# Nanobody mutations against an Altarchaeota RNA polymerase

The target, DNA-directed RNA polymerase from Candidatus Altarchaeota (possibly a single domain): MTIKFVEKKKGSIEVEFDDKVLPNLMRTDLIKHDVDSYCYDPHPLLPGYRLHVDAKDTMKEIKDSVNRVEKDWKDFGKAVTKTAATKTAATKTAATKKKPASKK

The starting binder, a 115-residue nanobody: QVQLQESGGGLVQPGGSLRLSCAASGSISRLTAVGWYRQPPGKQREWVATIFRKGHLAYADSVKGRFAISRDNAKNTVYLQMNDLKPEDTAVYYCNANHKLRDSWGQGTQVTVSS

In silico complex, binder last:
Amino acid sequence: MTIKFVEKKKGSIEVEFDDKVLPNLMRTDLIKHDVDSYCYDPHPLLPGYRLHVDAKDTMKEIKDSVNRVEKDWKDFGKAVTKTAATKTAATKTAATKKKPASKK
Amino acid sequence: QVQLQESGGGLVQPGGSLRLSCAASGSISRLTAVGWYRQPPGKQREWVATIFRKGHLAYADSVKGRFAISRDNAKNTVYLQMNDLKPEDTAVYYCNANHKLRDSWGQGTQVTVSS
């Protein structure tokens, strides 16, 4: 993944990605936190998708967004691990209970 | 919720000029982005030009130096001045207004360059 900072002005920044997933994820997070952002594709046949951000401190807002997305991803990973462990424990418990019925 | 209406399309010879207008039903000065997309015959819609809330302008490389976007906040209108038109510019041109995660689209206006 290639990331380039293509424009940086007071109150405005543009970042170019060779991928559409991450910039759209970041746009969604930024918007939810009241930071103006927009994505556009200046070359539809070439890589180079752009994220535009307007903020008083654009780098701070981008860093905060990265941190929030990282936390959400980690929380999801913990939930997946917890669910997998619960399912394994339930299967093990059910198998143990079957054995006592066979005595005479 | 902003309603958009494009006008100014038509038939023009190569090298000619047209000015498209996009009238909005409400204020455009506080929207995240307002601009133009186009759909050439048989192709996907593609981005053309945008004016951002703070006045920054952006253009697709294929139109840089030939097209100019502007807005008149008092009239709630966005313009696209198209100069040195080429057959490749033939398309339906759409006005787009974006605020946060909401897009509003106009109905489109046809631009035909000597087809």

The site centres on target strands carrying Tyr38, Tyr40 and His52. Around these lie the acidic Asp34, Asp36 and Asp54, a loop containing Pro42, and a helix bearing Arg27, Thr28 and Ile31. The binder's CDR1 and CDR2 cover the strands and Asp36, its CDR3 reaches the helix, and its framework contributes Tyr37 and Trp47.

Residues are numbered sequentially along each chain, not by an antibody scheme. All structures and outcomes here are computed, and none is confirmed by experiment.

1. The T32R/K54V mutant's affinity is estimated to be far lower than that of the starting design, which is retained. Binder Thr32 originally rests against target Asp36, and binder Lys54 against target Asp54. The mutant has no reliable pose, so the cause is unclear. Arginine suits an acidic neighbour in charge, but may be too long for this space.

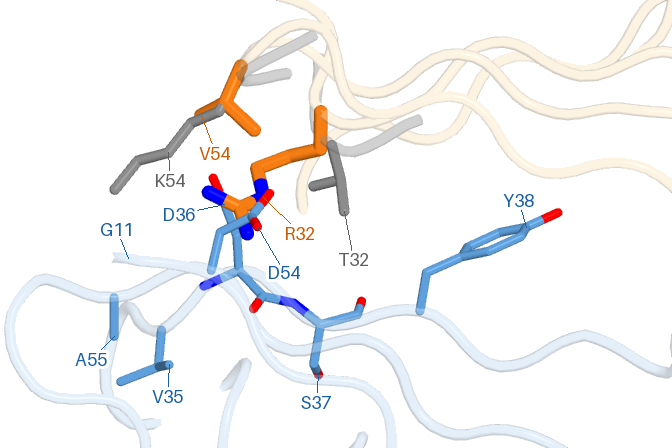
T32R and K54V overlaid on the earlier pose near target Asp36 and Asp54, with old side chains gray, new ones orange and target residues blue. These views use one predicted model apiece and draw its polar contacts as dashes; the discussion ignores those that don't recur across predictions.

2. The predicted effect of F52Y with K100N on affinity is strongly detrimental, so the starting design stays. Binder Phe52 lies among target Tyr38, Tyr40 and His52, while binder Lys100 touches target Ile31 and forms a salt bridge with Asp34. The mutant cannot be placed with confidence. Burying a hydroxyl among the rings could be costly, as could losing the lysine's charge.

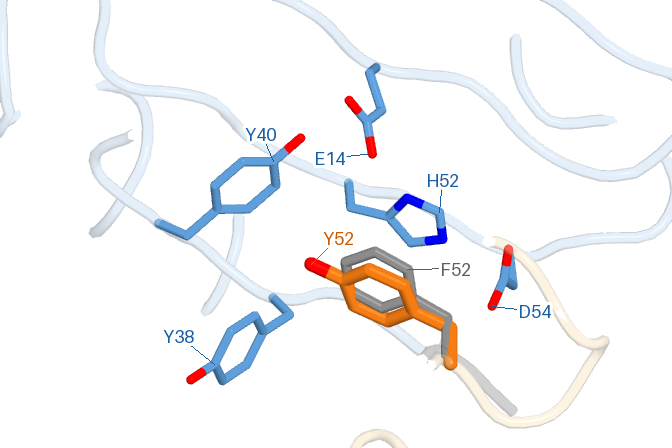
F52Y overlaid on the earlier pose, beside target Tyr38, Tyr40 and His52.

3. For the T32I/N96Y mutant, the computed result is a large gain in binding, making it the best design so far. Binder Ile32 meets target Asp36 as threonine did, and Tyr96 packs against target Tyr38, which asparagine only grazed. Binder Gln44 and Glu46 now reach target Pro44, although binder Asn98 loses its hydrogen bond to target Arg27. Added nonpolar and aromatic packing plausibly explains the gain, but neither mutation is tested alone.

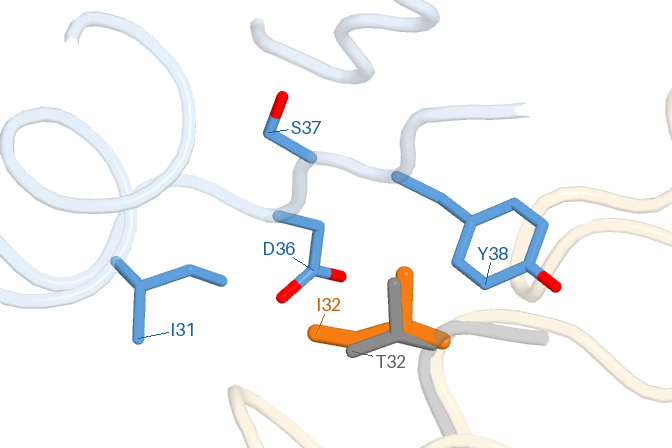
T32I beside target Ile31, Asp36 and Tyr38.

4. With A33W and K100P in place, predicted binding is far weaker than for the best design so far, and both are dropped. Binder Ala33 sits against target Tyr38, where tryptophan may not fit. Binder Lys100 makes a backbone hydrogen bond to target Arg27, which proline could disturb by constraining the loop. No dependable pose is available to check either idea.

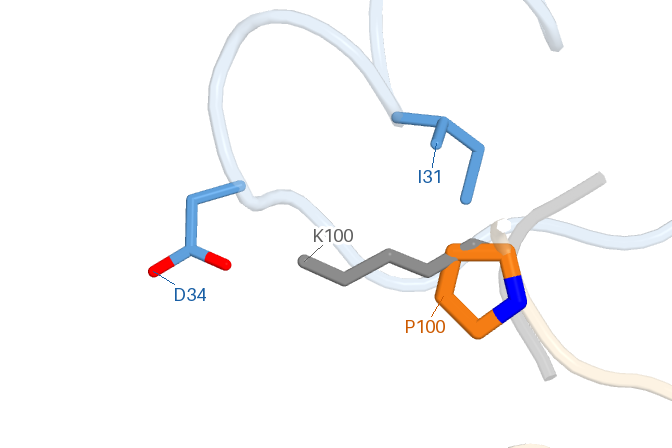
K100P overlaid on the earlier pose, near target Ile31 and Asp34.

5. When F52Y and Y96Q are introduced, modelled binding declines sharply, and neither is kept. Both binder positions previously present rings to target Tyr38; the mutant's contacts are uncertain. This second loss involving F52Y hints that the hydroxyl is unwelcome, but removing the ring at position 96 could also be responsible.

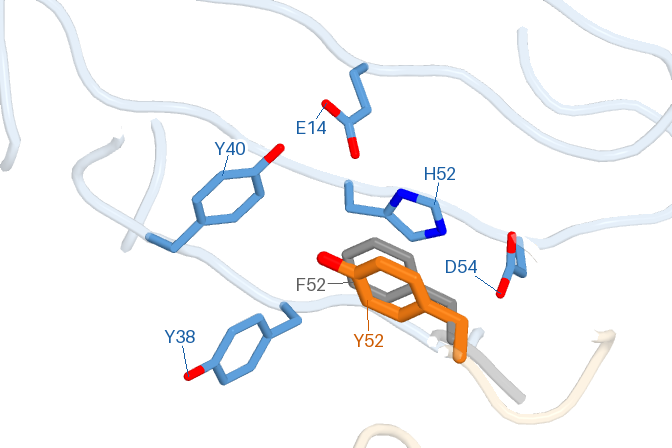
F52Y superimposed on the earlier pose, with target Glu14, Tyr38, Tyr40 and His52.

6. If I32L and R53M are built into the binder, it is expected to be a far looser partner, so both are discarded. In the best design so far, Ile32 touches target Asp36 and Arg53 forms a salt bridge with it. Methionine cannot supply that charge, a likely cost, and leucine's different branching may add to it. The mutant's placement is unresolved.

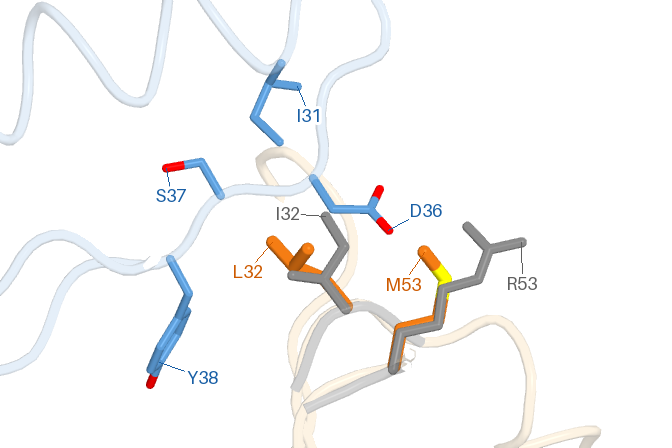
I32L and R53M overlaid on the earlier pose, around target Asp36, Ser37 and Tyr38.

7. The K54G/Y96F mutant's affinity is estimated to be higher than that of the best design so far, and both mutations carry forward. Where binder Lys54 leaned on target Asp54, Gly54 makes a backbone hydrogen bond to it. Glycine's flexibility may let CDR2 adopt the necessary shape. Binder Phe96 keeps the contact with target Tyr38 without a hydroxyl.

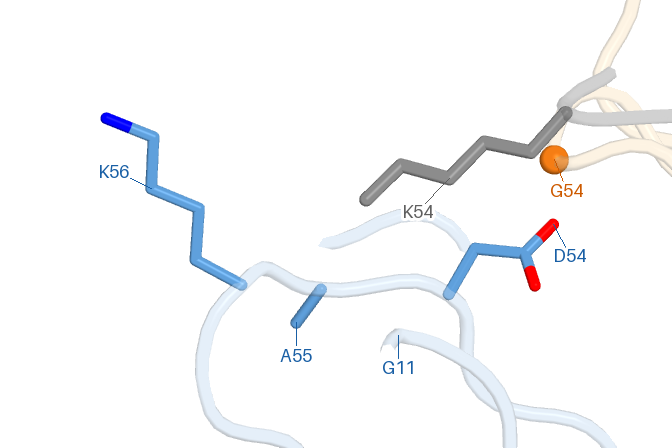
K54G beside target Gly11, Asp54, Ala55 and Lys56.

8. The predicted effect of A58P with L101F is beneficial, and this mutant becomes the best design so far. Binder Pro58, like the alanine before it, only brushes target Glu14 and Tyr40. Binder Leu101 touched target Ile31, whereas Phe101 spreads across Thr28, Ile31 and Lys32. Broader coverage of the helix is a plausible reason, though proline may also help by stiffening the backbone.

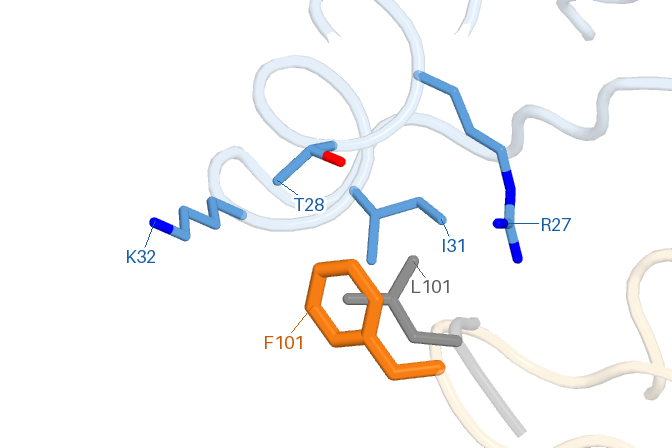
L101F beside target Arg27, Thr28, Ile31 and Lys32.

9. For the I32M/F52W mutant, the computed result is a large loss of binding, and it is set aside. The binder shifts: Met32 meets target Ile31 instead of Asp36, and Trp52 retains target Tyr38 and His52 but loses Tyr40. Binder His56 also leaves target Glu7, Glu14 and His52. The larger ring or the longer methionine may be displacing CDR2 from its seat.

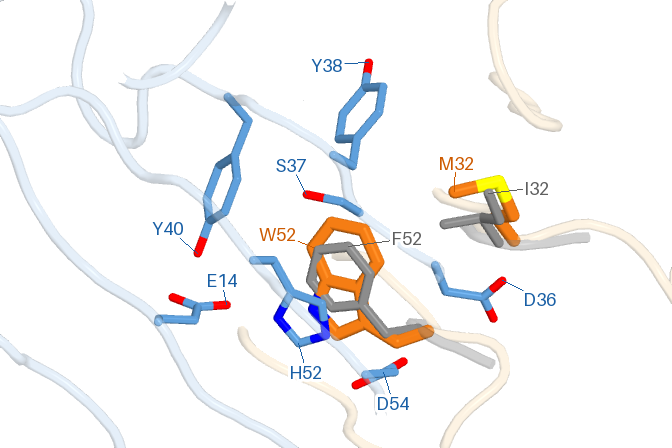
F52W and I32M with target Asp36, Tyr38, Tyr40 and His52.

10. With L31F and F96Y in place, predicted binding is about the same as for the best design so far, which stays unchanged. Binder position 31 makes no lasting contact as leucine or phenylalanine. Either ring at position 96 lies against target Tyr38, suggesting that the hydroxyl matters little there.

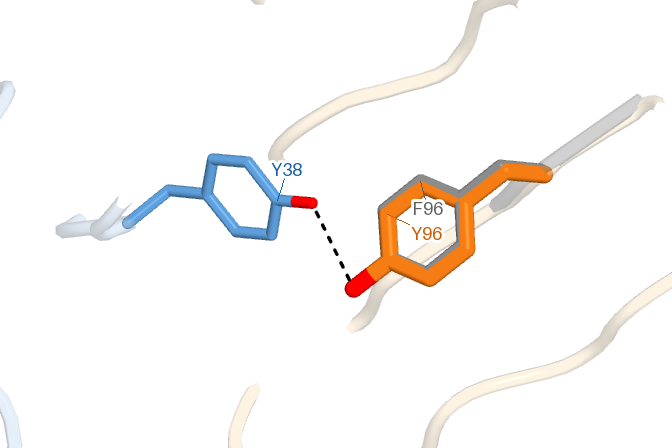
F96Y beside target Tyr38.

11. When F52N and F101E are introduced, modelled binding falls steeply, and both are rejected. Binder Asn52 keeps target Tyr38 and hydrogen-bonds to Asp54, but gives up Tyr40 and His52, while Glu101 has no stable hold on the helix. Some packing appears elsewhere, yet the hydrogen bonds from binder Tyr37 and Gly54 disappear. Polar groups seem to be poor substitutes for this pair of rings.

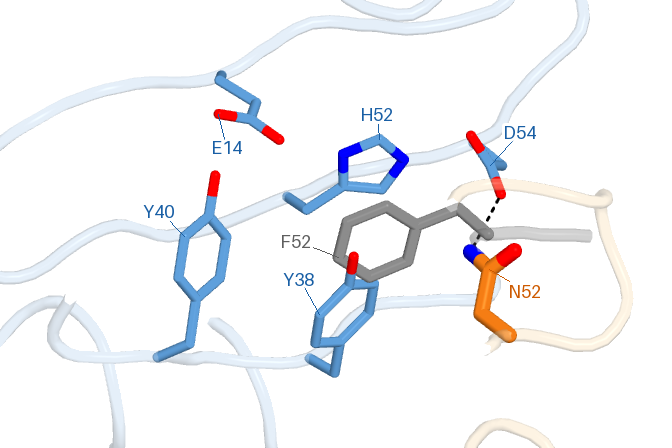
F52N with target Tyr38, Tyr40, His52 and Asp54.

12. If N98Q and K100Y are built in, the binder is expected to be a much looser partner, so neither carries forward. Binder Asn98 normally touches target Tyr38, and Lys100 engages target Arg27, Ile31 and Asp34. No trustworthy pose emerges for the mutant. Loss of the Asp34 salt bridge may contribute, as may crowding by the longer glutamine.

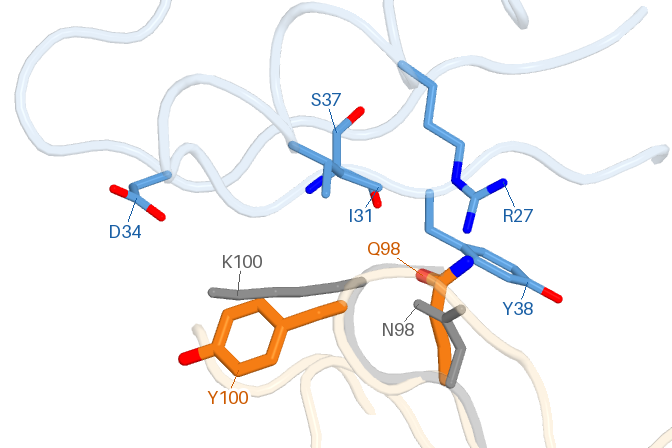
K100Y and N98Q overlaid on the earlier pose, near target Arg27, Ile31, Asp34 and Tyr38.

13. The P58Y/F96T mutant's affinity is estimated to be far below that of the best design so far, and it is dropped. Binder Pro58 sits just within reach of target Glu14 and Tyr40, perhaps without room for tyrosine. Threonine is probably too small to replace binder Phe96 against target Tyr38. With the new pose uncertain, both explanations are tentative.

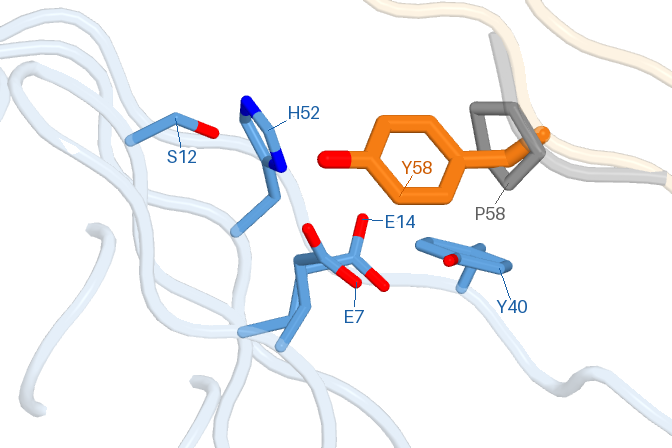
P58Y overlaid on the earlier pose, near target Glu14, Tyr40 and His52.

14. The predicted effect of I32Y with F101I is severely detrimental, and neither is adopted. Tyrosine may be too bulky where binder Ile32 meets target Asp36, and isoleucine lacks the flat face that binder Phe101 lays along the target helix. The mutant's own contacts cannot be assigned reliably.

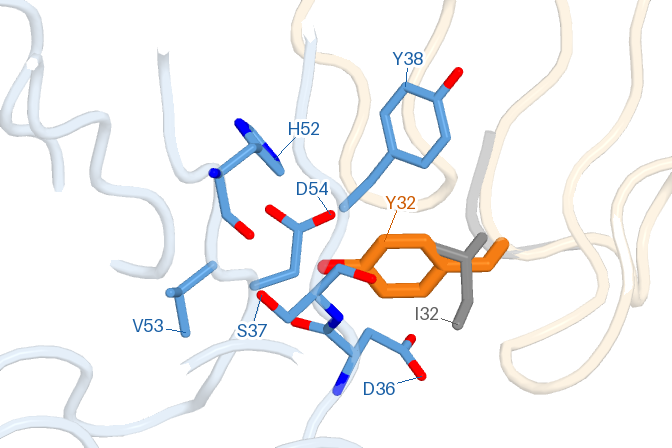
I32Y overlaid on the earlier pose, near target Asp36, Tyr38 and Asp54.

15. For the I32T/F101L mutant, which restores two starting residues, the computed result is a loss of binding, so the best design so far stands. Binder Thr32 keeps contact with target Asp36 and adds a hydrogen bond to it. Leu101 holds target Ile31 but not Thr28 or Lys32. The added bond apparently does not make up for the reduced nonpolar surface.

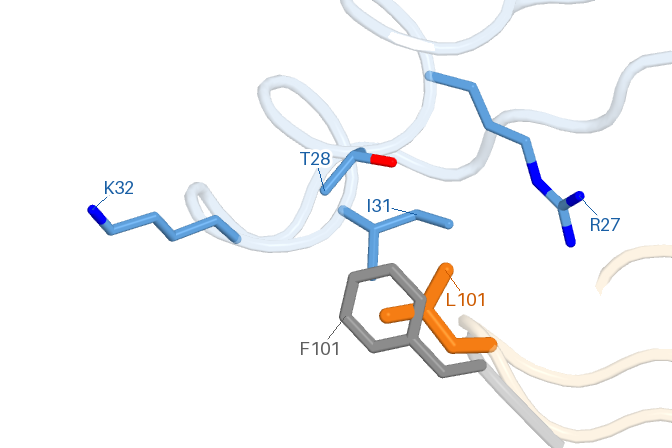
F101L beside target Thr28, Ile31 and Lys32.

16. With R53E and F101G in place, predicted binding is far weaker, and both are discarded. Glutamate puts a negative charge where binder Arg53 paired with target Asp36, and glycine removes the ring that covered the target helix. Repulsion and lost packing are both plausible causes, although the mutant yields no credible pose.

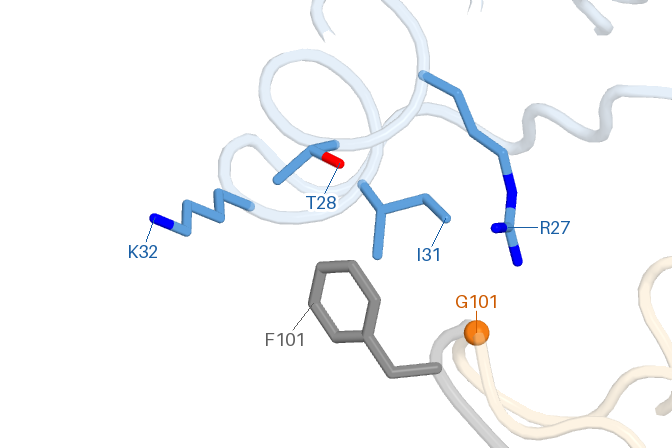
F101G overlaid on the earlier pose, beside target Thr28, Ile31 and Lys32.

The best design overall is mutant 8, which carries T32I, K54G, A58P, N96F and L101F. Its interface is modelled with confidence, and it is predicted to bind far better than the starting design.

Its sequence: QVQLQESGGGLVQPGGSLRLSCAASGSISRLIAVGWYRQPPGKQREWVATIFRGGHLPYADSVKGRFAISRDNAKNTVYLQMNDLKPEDTAVYYCFANHKFRDSWGQGTQVTVSS

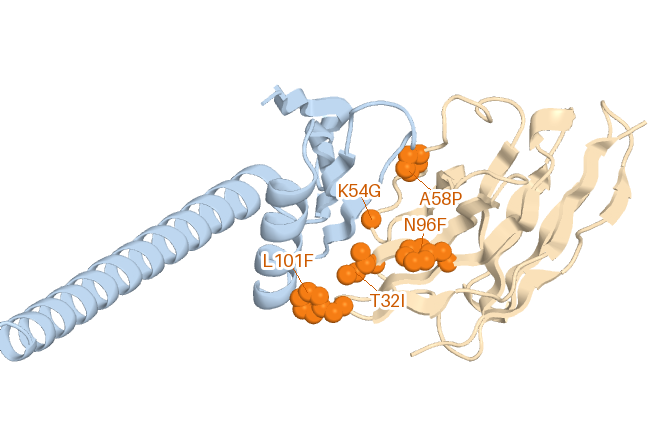
The final complex, with the target pale blue, the binder pale orange and side chains that differ from the start as orange spheres.

The predictions favor a binder that surrounds target Tyr38 with aromatic rings: phenylalanine at position 52, and phenylalanine or tyrosine at 96. Binder Tyr37 and Trp47, never varied, support this patch, along with the compact Ala33 and Asn98. They also favor phenylalanine at binder position 101 to cover the target helix, and isoleucine at 32. Along the acidic rim, the preferred design pairs binder Arg53 with target Asp36, binder Lys100 with target Asp34, and the backbone of binder Gly54 with target Asp54.

The predictions disfavor replacing binder Phe52, even with another aromatic residue, removing the positive charge at 53 or 100, giving up the ring at 96 or 101, and adding bulk at 32, 33 or 58. Because every mutant changes two residues, these preferences are inferred from pairs, and they are best supported where several mutants agree.